The starting design is a nanobody aimed at a GFA family protein from Pseudomonadota; the target sequence used may be a single domain of it. Every structure and every outcome described here is computed, not measured, so whether any of these designs really binds is unknown. Residues are numbered sequentially along each chain shown.

Target sequence: MSQTPSSQTSTSHSLSGHCLCGKVGLKSTSGALHAEACHCGMCRKWSGGPYLSVAAGTEVSFTGEENISRFSSSEWGERGFCKHCGSHLFYFLKPTGQYMVAAGLLDQESQLEMDQQIFIDKKPAYYAFSNNTENLTEEEVFAKFAP

Starting design: EVQLQASGGGLVQAGGSLRLSCAASGRTDTIALYAWFRQAPGKEREFVTAITVPRGWTSYTDSVKGRFTISRDNAKNTVYLEMNSLKPEDTAVYYCATARRVPPFFMGREEFYNYWGQGTQVTVSS

Modelled complex:
């Protein structure tokens, strides 16, 4: 699931990383050093668990782009992965052009701070994060886009 | 604040075409999303289509895909709804609406929209 509006105002940082096999690389200069966990059913089915991601902005450059497979998981969302190694690369928000890149790809991984969990009402009981985070239900996420 | 004026409605035979316009005025620099909704007699208002600003990404409800086209004029203060192959079930009051933010999910929730036009009647006869 996407970043909330408050996360979109974070200080910009450079991000870089690559998939497991190295055939796909990515860079962004407008990313954040904050990770979020998405617990929605679609993210869990795709990732095998909650999708841990970092906002990378709308201007992400790729190397090895021909090795990226894309799957439209909804009208508004597209999921990218490496066709060779299967590494999950990003969730792309078609309406805004925002990329939510997989946190584990990033060279800056040790600098990340997880501060948000979204769709907490969809999280199955068998896991939990002990991090001190803002936890938002589906309706609370929607409320951030109300006037 | 934003003011919206919808126009172009009327009576048309099934299979016909109409073009609706939604002209925005006021703080139009704040508009990130335009949408059309419609309300048939005795029914809840429903989402028809939306277009994002400036990206121009569009969404359509299933019942109008391939028949309706939303567009935004280059001056960026007016959107259009081209309605072709009209059916009696398209009969409704059509409302335009705007939002300051583009939600990263389904855009047809009315709660996302800040400003609403008064609507224009479309009647499709068989």

In the modelled complex, the nanobody uses two loops, CDR2 and CDR3. From CDR2, Arg55 hydrogen-bonds to the backbone of target Lys94 and packs against Thr96 and Gly97, Trp57 lies on Glu75, Lys94 and Pro95, and Ser59 hydrogen-bonds to Glu75. CDR3 covers a greasy patch on the target. Its Phe105 touches Met1, Trp76, Val141, Phe142 and Phe145, while Pro103, Pro104 and Phe112 also reach Phe145. Val102 rests on Pro95 and Thr96. At the target's acidic helix, binder Arg109 forms a salt bridge with Glu139, and binder Glu111 sits close to that same negative charge.

Q: The first trial makes two mutations in the starting design, Ser59Asp in CDR2 and Pro104Arg in CDR3. How does the pair fare?

A: It is predicted to be strongly damaging, and the starting design stays the current lead. Before the change, Ser59 hydrogen-bonds to target Glu75 and Pro104 packs on Ser2, Leu93 and Phe145. The variant has no dependable modelled pose, so its new contacts can't be read. Asp59 would probably bring a negative charge up to Glu75, but the pair doesn't show which mutation does the harm.

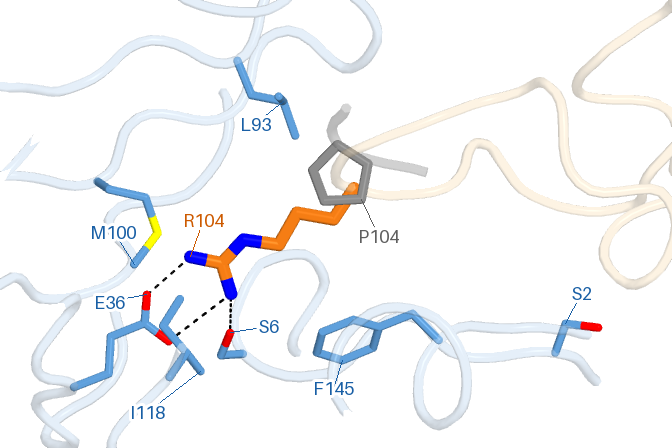
Pro104Arg in close-up, with the old side chain in gray, the new one in orange and target residues, including Ser2, Leu93 and Phe145, in blue. In every panel, a dashed line is a polar contact in that particular model; the text counts only contacts that most of the models share.

Q: The next trial changes four residues of the starting design: Thr52Asp and Thr58Tyr in CDR2, Pro103Gly and Phe105Tyr in CDR3. Is the set tolerated?

A: No, it is predicted to be strongly damaging, and the lead is unchanged. Thr52 and Thr58 make only marginal contact with target Pro95 and Glu75, whereas Pro103 packs on Phe145 and Phe105 spans the greasy patch. Gly103 gives up a nonpolar side chain there, which may contribute. The model doesn't settle on a pose, and the four effects can't be separated.

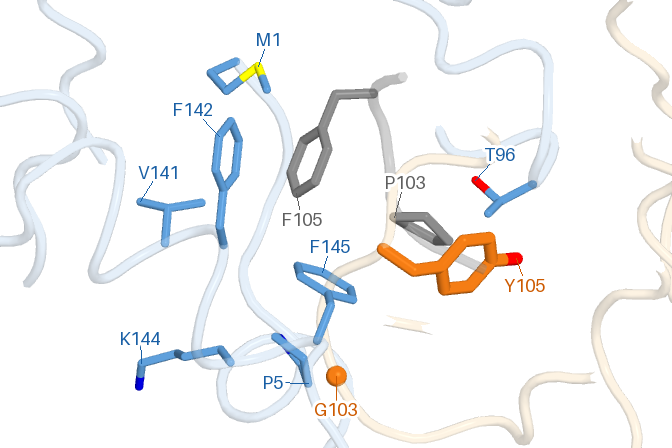
Phe105Tyr and Pro103Gly, with the variant laid onto the earlier design's pose, near target Met1, Val141, Phe142 and Phe145.

Q: Another four-part trial on the starting design combines Arg55Asp and Trp57Ile in CDR2 with Val102Ser and Glu111Leu in CDR3. What happens?

A: The set is predicted to be strongly damaging, so the starting design remains in front. Arg55 and Trp57 together hold the target's Lys94 to Gly97 stretch, and Val102 adds contact with Pro95 and Thr96. Replacing them removes a positive charge, an aromatic ring and a nonpolar side chain, a plausible source of the loss. Glu111Leu takes a negative charge away from Glu139, yet any benefit is hidden within the group. No reliable pose emerges.

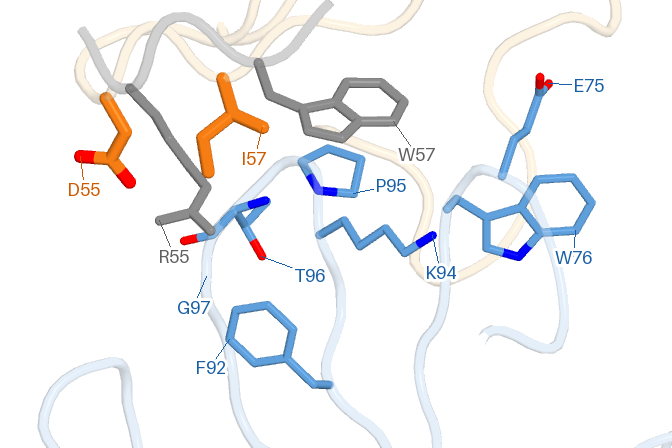
Trp57Ile and Arg55Asp beside target Glu75, Trp76, Lys94, Pro95 and Thr96.

Q: Now a single mutation in CDR3 of the starting design: Pro103Arg. Does it help?

A: It is predicted to be strongly damaging, and the lead holds. Arg103 still packs on target Phe145 and even gains a hydrogen bond to that residue's backbone. Elsewhere, Arg101 loses its hydrogen bond to the backbone of Lys144, and Pro104 leaves Phe145 for Trp76 and Pro95. Phe106 moves from Trp76 to Phe142. One possible reason is that a second arginine so close to Arg101 crowds positive charge together.

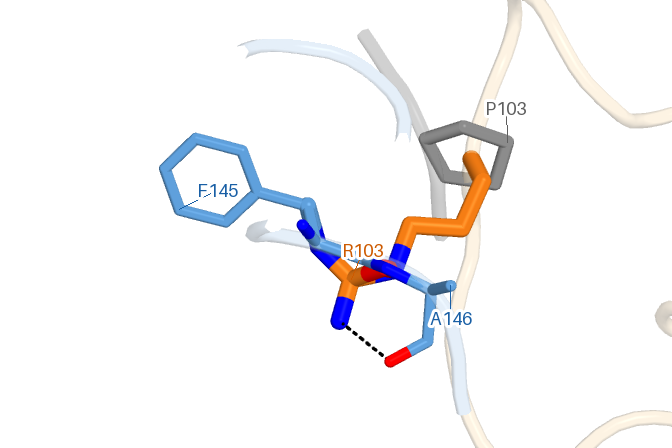
Pro103Arg in close-up, with target Phe145 and Ala146.

Q: Pro104Trp and Asn114Leu, both in CDR3, are tried together on the starting design. Better or worse?

A: Neither: the pair is predicted to be tolerated, with no real change, and it is not carried forward. Trp104 keeps the contacts with Ser2, Leu93 and Phe145, adds Gln3, Thr4 and Pro5, and hydrogen-bonds through its own backbone to Trp76. Leu114 packs on Pro147 just as Asn114 does. The extra contacts bring no predicted gain, and the contacts alone don't explain why.

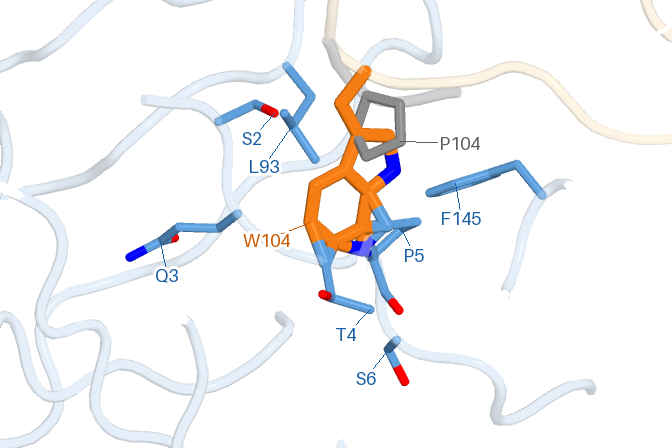
Pro104Trp next to target Ser2, Gln3, Thr4, Pro5, Leu93 and Phe145.

Q: The same CDR3 position of the starting design receives a polar side chain, Pro104Gln. What is the result?

A: This mutation is predicted to be strongly damaging, and the lead stays put. Gln104 keeps Leu93 and gains a hydrogen bond from its backbone to Trp76, but gives up Ser2 and Phe145. Around it, Pro103 and Phe112 also lose Phe145, and Phe105 loses Trp76. A polar side chain probably suits this greasy surface less well than proline.

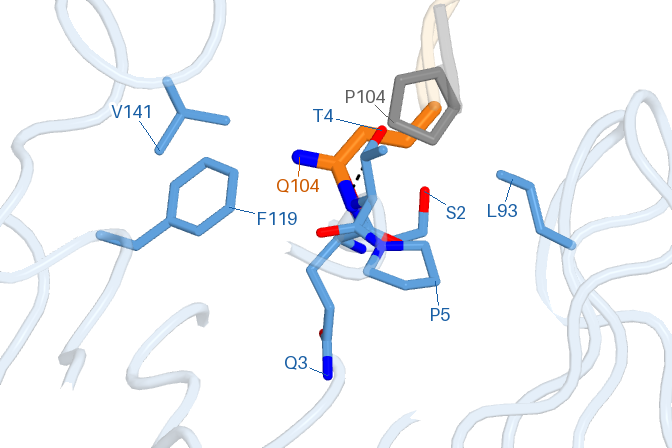
Pro104Gln shown with target residues including Ser2, Leu93, Phe119 and Val141.

Q: What if the replacement at that position is small, as in Pro104Ser on the starting design?

A: Pro104Ser is predicted to be plainly damaging, though less so than glutamine, and the lead doesn't change. Ser104 keeps only Leu93, losing target Ser2 and Phe145. Serine is smaller and more polar than proline, so it likely covers less of the nonpolar surface.

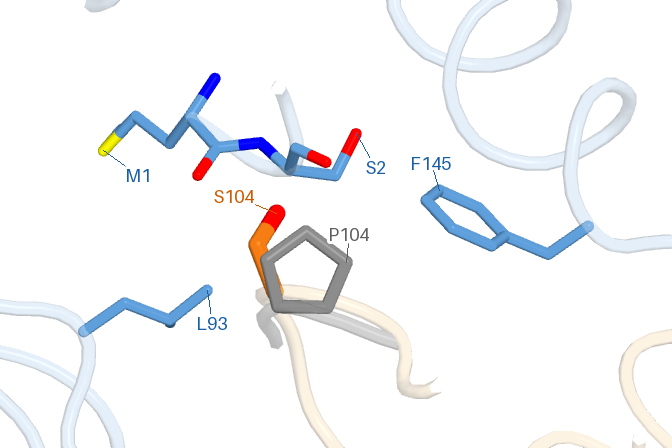
Pro104Ser in close-up, with target Met1, Ser2, Leu93 and Phe145.

Q: Four mutations go into the starting design at once: Arg55Asp in CDR2, with Arg101Tyr, Phe105His and Arg109Lys in CDR3. Can the interface absorb them?

A: Apparently not, as the set is predicted to be strongly damaging and is dropped. Three of the replaced residues are arginines: Arg55 and Arg101 hydrogen-bond to the backbones of Lys94 and Lys144, and Arg109 pairs with Glu139. Phe105 supplies the broad greasy contact. Arg109Lys preserves the charge, so the other three may matter more, but without a trustworthy pose that remains a guess.

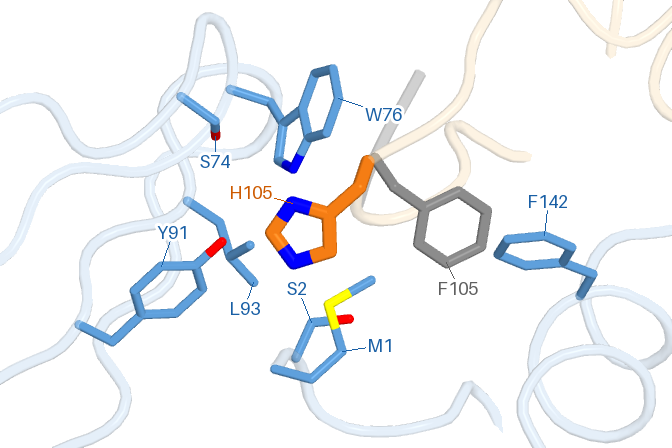
Phe105His, with the variant laid onto the earlier design's pose, near target Met1, Trp76, Leu93 and Phe142.

Q: Val102Gly removes a side chain from CDR3 of the starting design. How much does that cost?

A: A great deal: the mutation is predicted to be strongly damaging, and the lead survives. Val102 packs on Pro95 and Thr96, while Gly102 keeps only a trace of contact with Thr96. New contacts appear elsewhere, from Arg55 to Phe92, Phe105 to Gln3 and Phe106 to Phe142, but they don't make up for it. The missing nonpolar side chain is the likeliest reason.

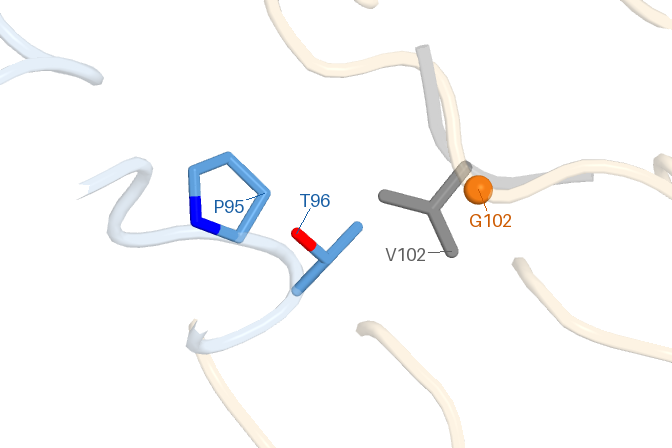
Val102Gly beside target Pro95 and Thr96.

Q: Arg101Asn and Phe112Leu are made together in CDR3 of the starting design. What do they do?

A: The pair is predicted to be advantageous, and it becomes the current lead. Asn101 still packs on Phe145, but its hydrogen bond now goes to the backbone of Phe145 instead of Lys144. Leu112 keeps both Phe142 and Phe145, and Glu111 gains contact with Phe142. Losing a positive charge near Lys144 may help, though the trial doesn't divide the credit between the two mutations.

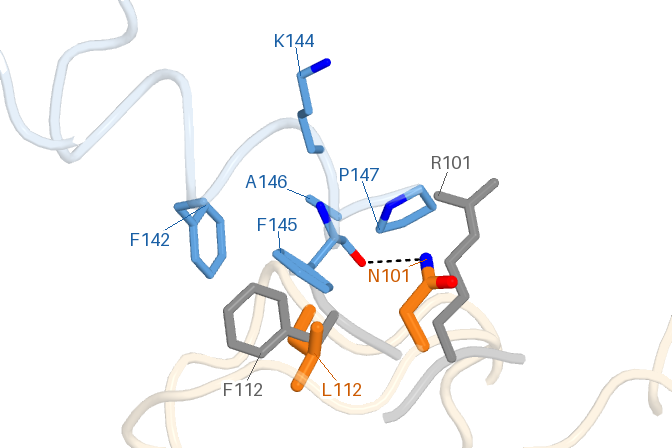
Phe112Leu and Arg101Asn around target Phe142, Lys144, Phe145, Ala146 and Pro147.

Q: Starting from this new lead, Arg109Pro is tried in CDR3. Is Arg109 dispensable?

A: The prediction says no: the mutation is strongly damaging and is not kept. Arg109 forms the salt bridge with target Glu139 and packs on Phe142, whereas Pro109 makes no steady contact with the target. Asn101 also loses its hydrogen bond to Phe145, and Glu111 leaves Phe142. Proline carries no charge to answer Glu139, which probably accounts for much of the loss.

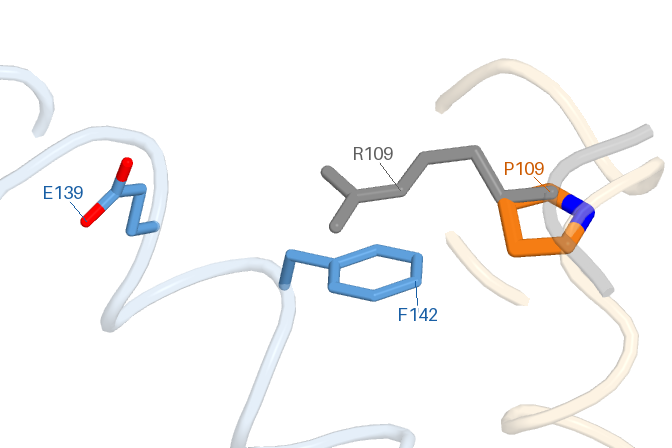
Arg109Pro with target Glu139 and Phe142.

Q: Next, Phe105Glu puts an acidic residue in the middle of CDR3 in the current lead. Does the interface accept it?

A: Yes, it is predicted to be advantageous, and Glu105 joins the lead. In this lead Phe105 packs on Trp76, Phe142 and Phe145; Glu105 keeps Trp76 and gains Ser2, with a hydrogen bond. Pro104 swaps Phe145 for Trp76, Phe106 swaps Trp76 for Glu138 and Val141, and Met107 lets go of Pro95. The polar partner at Ser2 may help pay for the lost greasy contact.

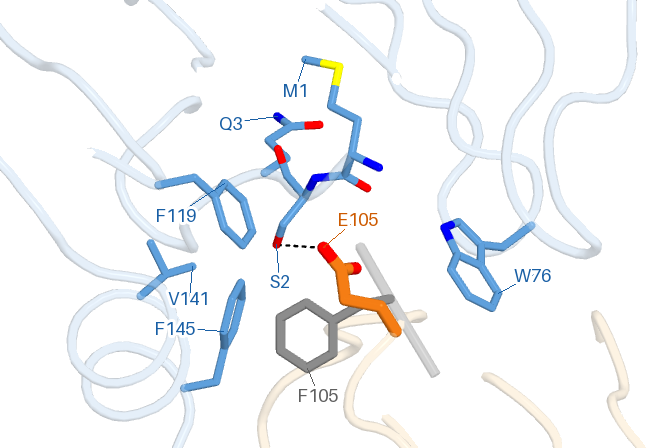
Phe105Glu near target Met1, Ser2, Gln3, Trp76, Val141 and Phe145.

Q: Trp57Phe in CDR2 is now paired with Glu105Phe, which restores the earlier CDR3 residue. Where does that leave the design?

A: The pair is predicted to be plainly damaging, so the lead keeps Trp57 and Glu105. Phe57 touches the same residues as Trp57: Glu75, Trp76, Lys94 and Pro95. Phe105 regains Phe142 but loses Ser2, and Phe106 drops Glu138 and Val141. Losing the gain from Glu105 could explain the result, but a cost from the smaller ring at 57 can't be excluded.

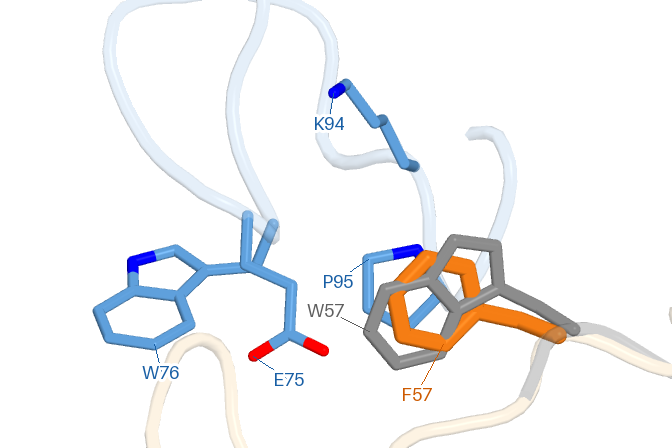
Trp57Phe beside target Glu75, Trp76, Lys94 and Pro95.

Q: Four mutations enter the current lead together: Thr52Val in CDR2, and Pro103Arg, Gly108Lys and Glu111Gly in CDR3. How do they fare?

A: They are predicted to be advantageous as a set, and all four are carried forward. Val52 keeps Pro95 but loses a hydrogen bond to its backbone. Arg103 packs on Phe145 as Pro103 does, Lys108 makes no steady contact, and Gly111 barely meets the target. Met107 gains Trp76, while Leu112 loses Phe142. These contacts hardly explain a gain; a more positive CDR3 facing the acidic helix may contribute. Pro103Arg is damaging alone in the starting design, so its effect may depend on its surroundings.

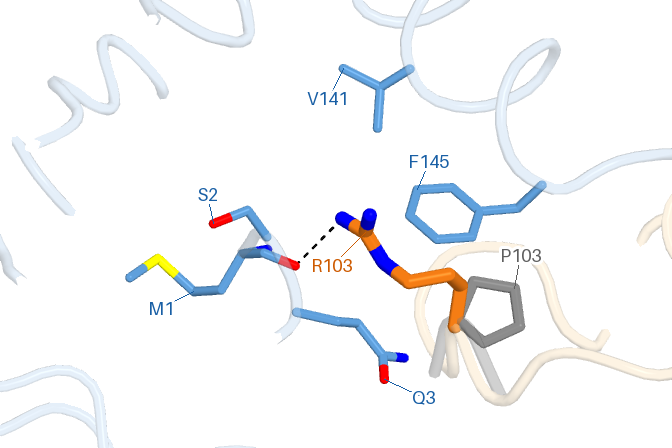
Pro103Arg in the later design, with target Met1, Ser2, Gln3, Val141 and Phe145.

Q: Arg55Tyr in CDR2 and Phe106Ile in CDR3 are tried on this lead. Do they improve it?

A: No, the pair is predicted to be strongly damaging, and the lead stands. Arg55 holds the backbone of Lys94 and packs on Thr96 and Gly97; Phe106 packs on Glu138, Val141 and Phe142. Tyrosine lacks arginine's charge and isoleucine lacks an aromatic ring, so either could be at fault. No firm pose is available to decide.

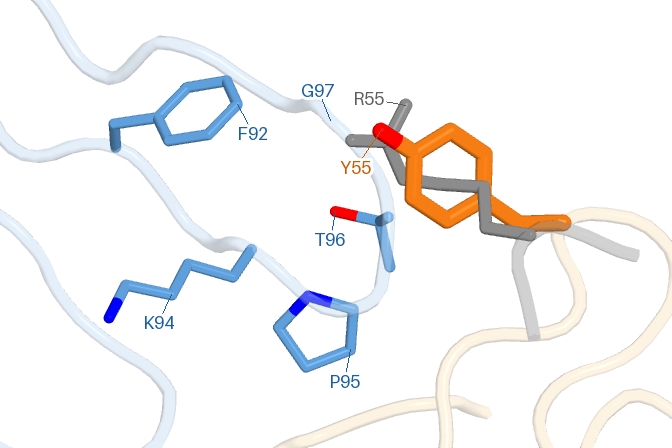
Arg55Tyr near target Phe92, Lys94, Pro95, Thr96 and Gly97.

The overall best is therefore the lead carrying Thr52Val, Arg101Asn, Pro103Arg, Phe105Glu, Gly108Lys, Glu111Gly and Phe112Leu. It is predicted to be a large improvement on the starting design.

Final design: EVQLQASGGGLVQAGGSLRLSCAASGRTDTIALYAWFRQAPGKEREFVTAIVVPRGWTSYTDSVKGRFTISRDNAKNTVYLEMNSLKPEDTAVYYCATARNVRPEFMKREGLYNYWGQGTQVTVSS

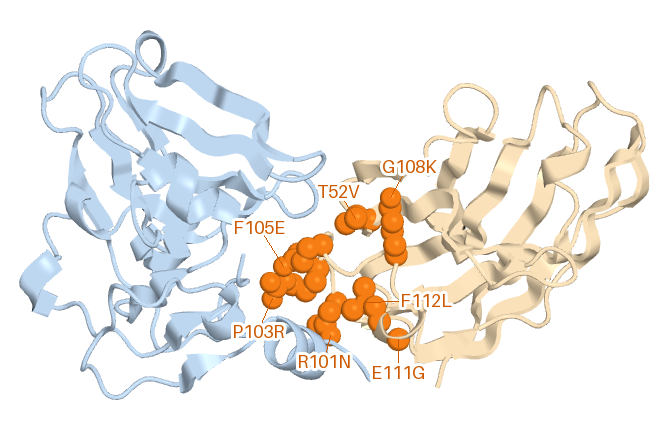
The whole final complex, with the target in pale blue, the binder in pale orange and the side chains that differ from the start as orange spheres.

Q: What does this target want from a binder?

A: The predictions favor a CDR2 that grips the target's Lys94 to Gly97 stretch. Arg55 and Trp57 do this in the final model, and every set that replaces either is damaging, though neither is tested alone. Ser59 hydrogen-bonds to Glu75, where an added acid looks risky.

In CDR3, the clearest evidence comes from single mutations. Position 102 needs a nonpolar side chain such as valine against Thr96, since glycine is strongly damaging. Position 104 favors proline; tryptophan is tolerated in a pair, while serine and glutamine both cost. Position 109 needs a residue that can meet the acidic helix: arginine bridges Glu138 and Glu139 in the final model, and proline fails. At 105, glutamate is favored over phenylalanine, even though its hydrogen bond to Ser2 is absent from the final model.

Other lessons are less certain. Asn101 and Leu112 arrive together, as do Val52, Arg103, Lys108 and Gly111, so their separate worth is unknown. Phe106 is best kept for its contacts with Glu138, Val141 and Phe142, though its only replacement comes alongside a change at Arg55. What to avoid is polar or undersized side chains at 102 and 104, loss of the positive charge at 109, and the assumption that more contacts mean a better design.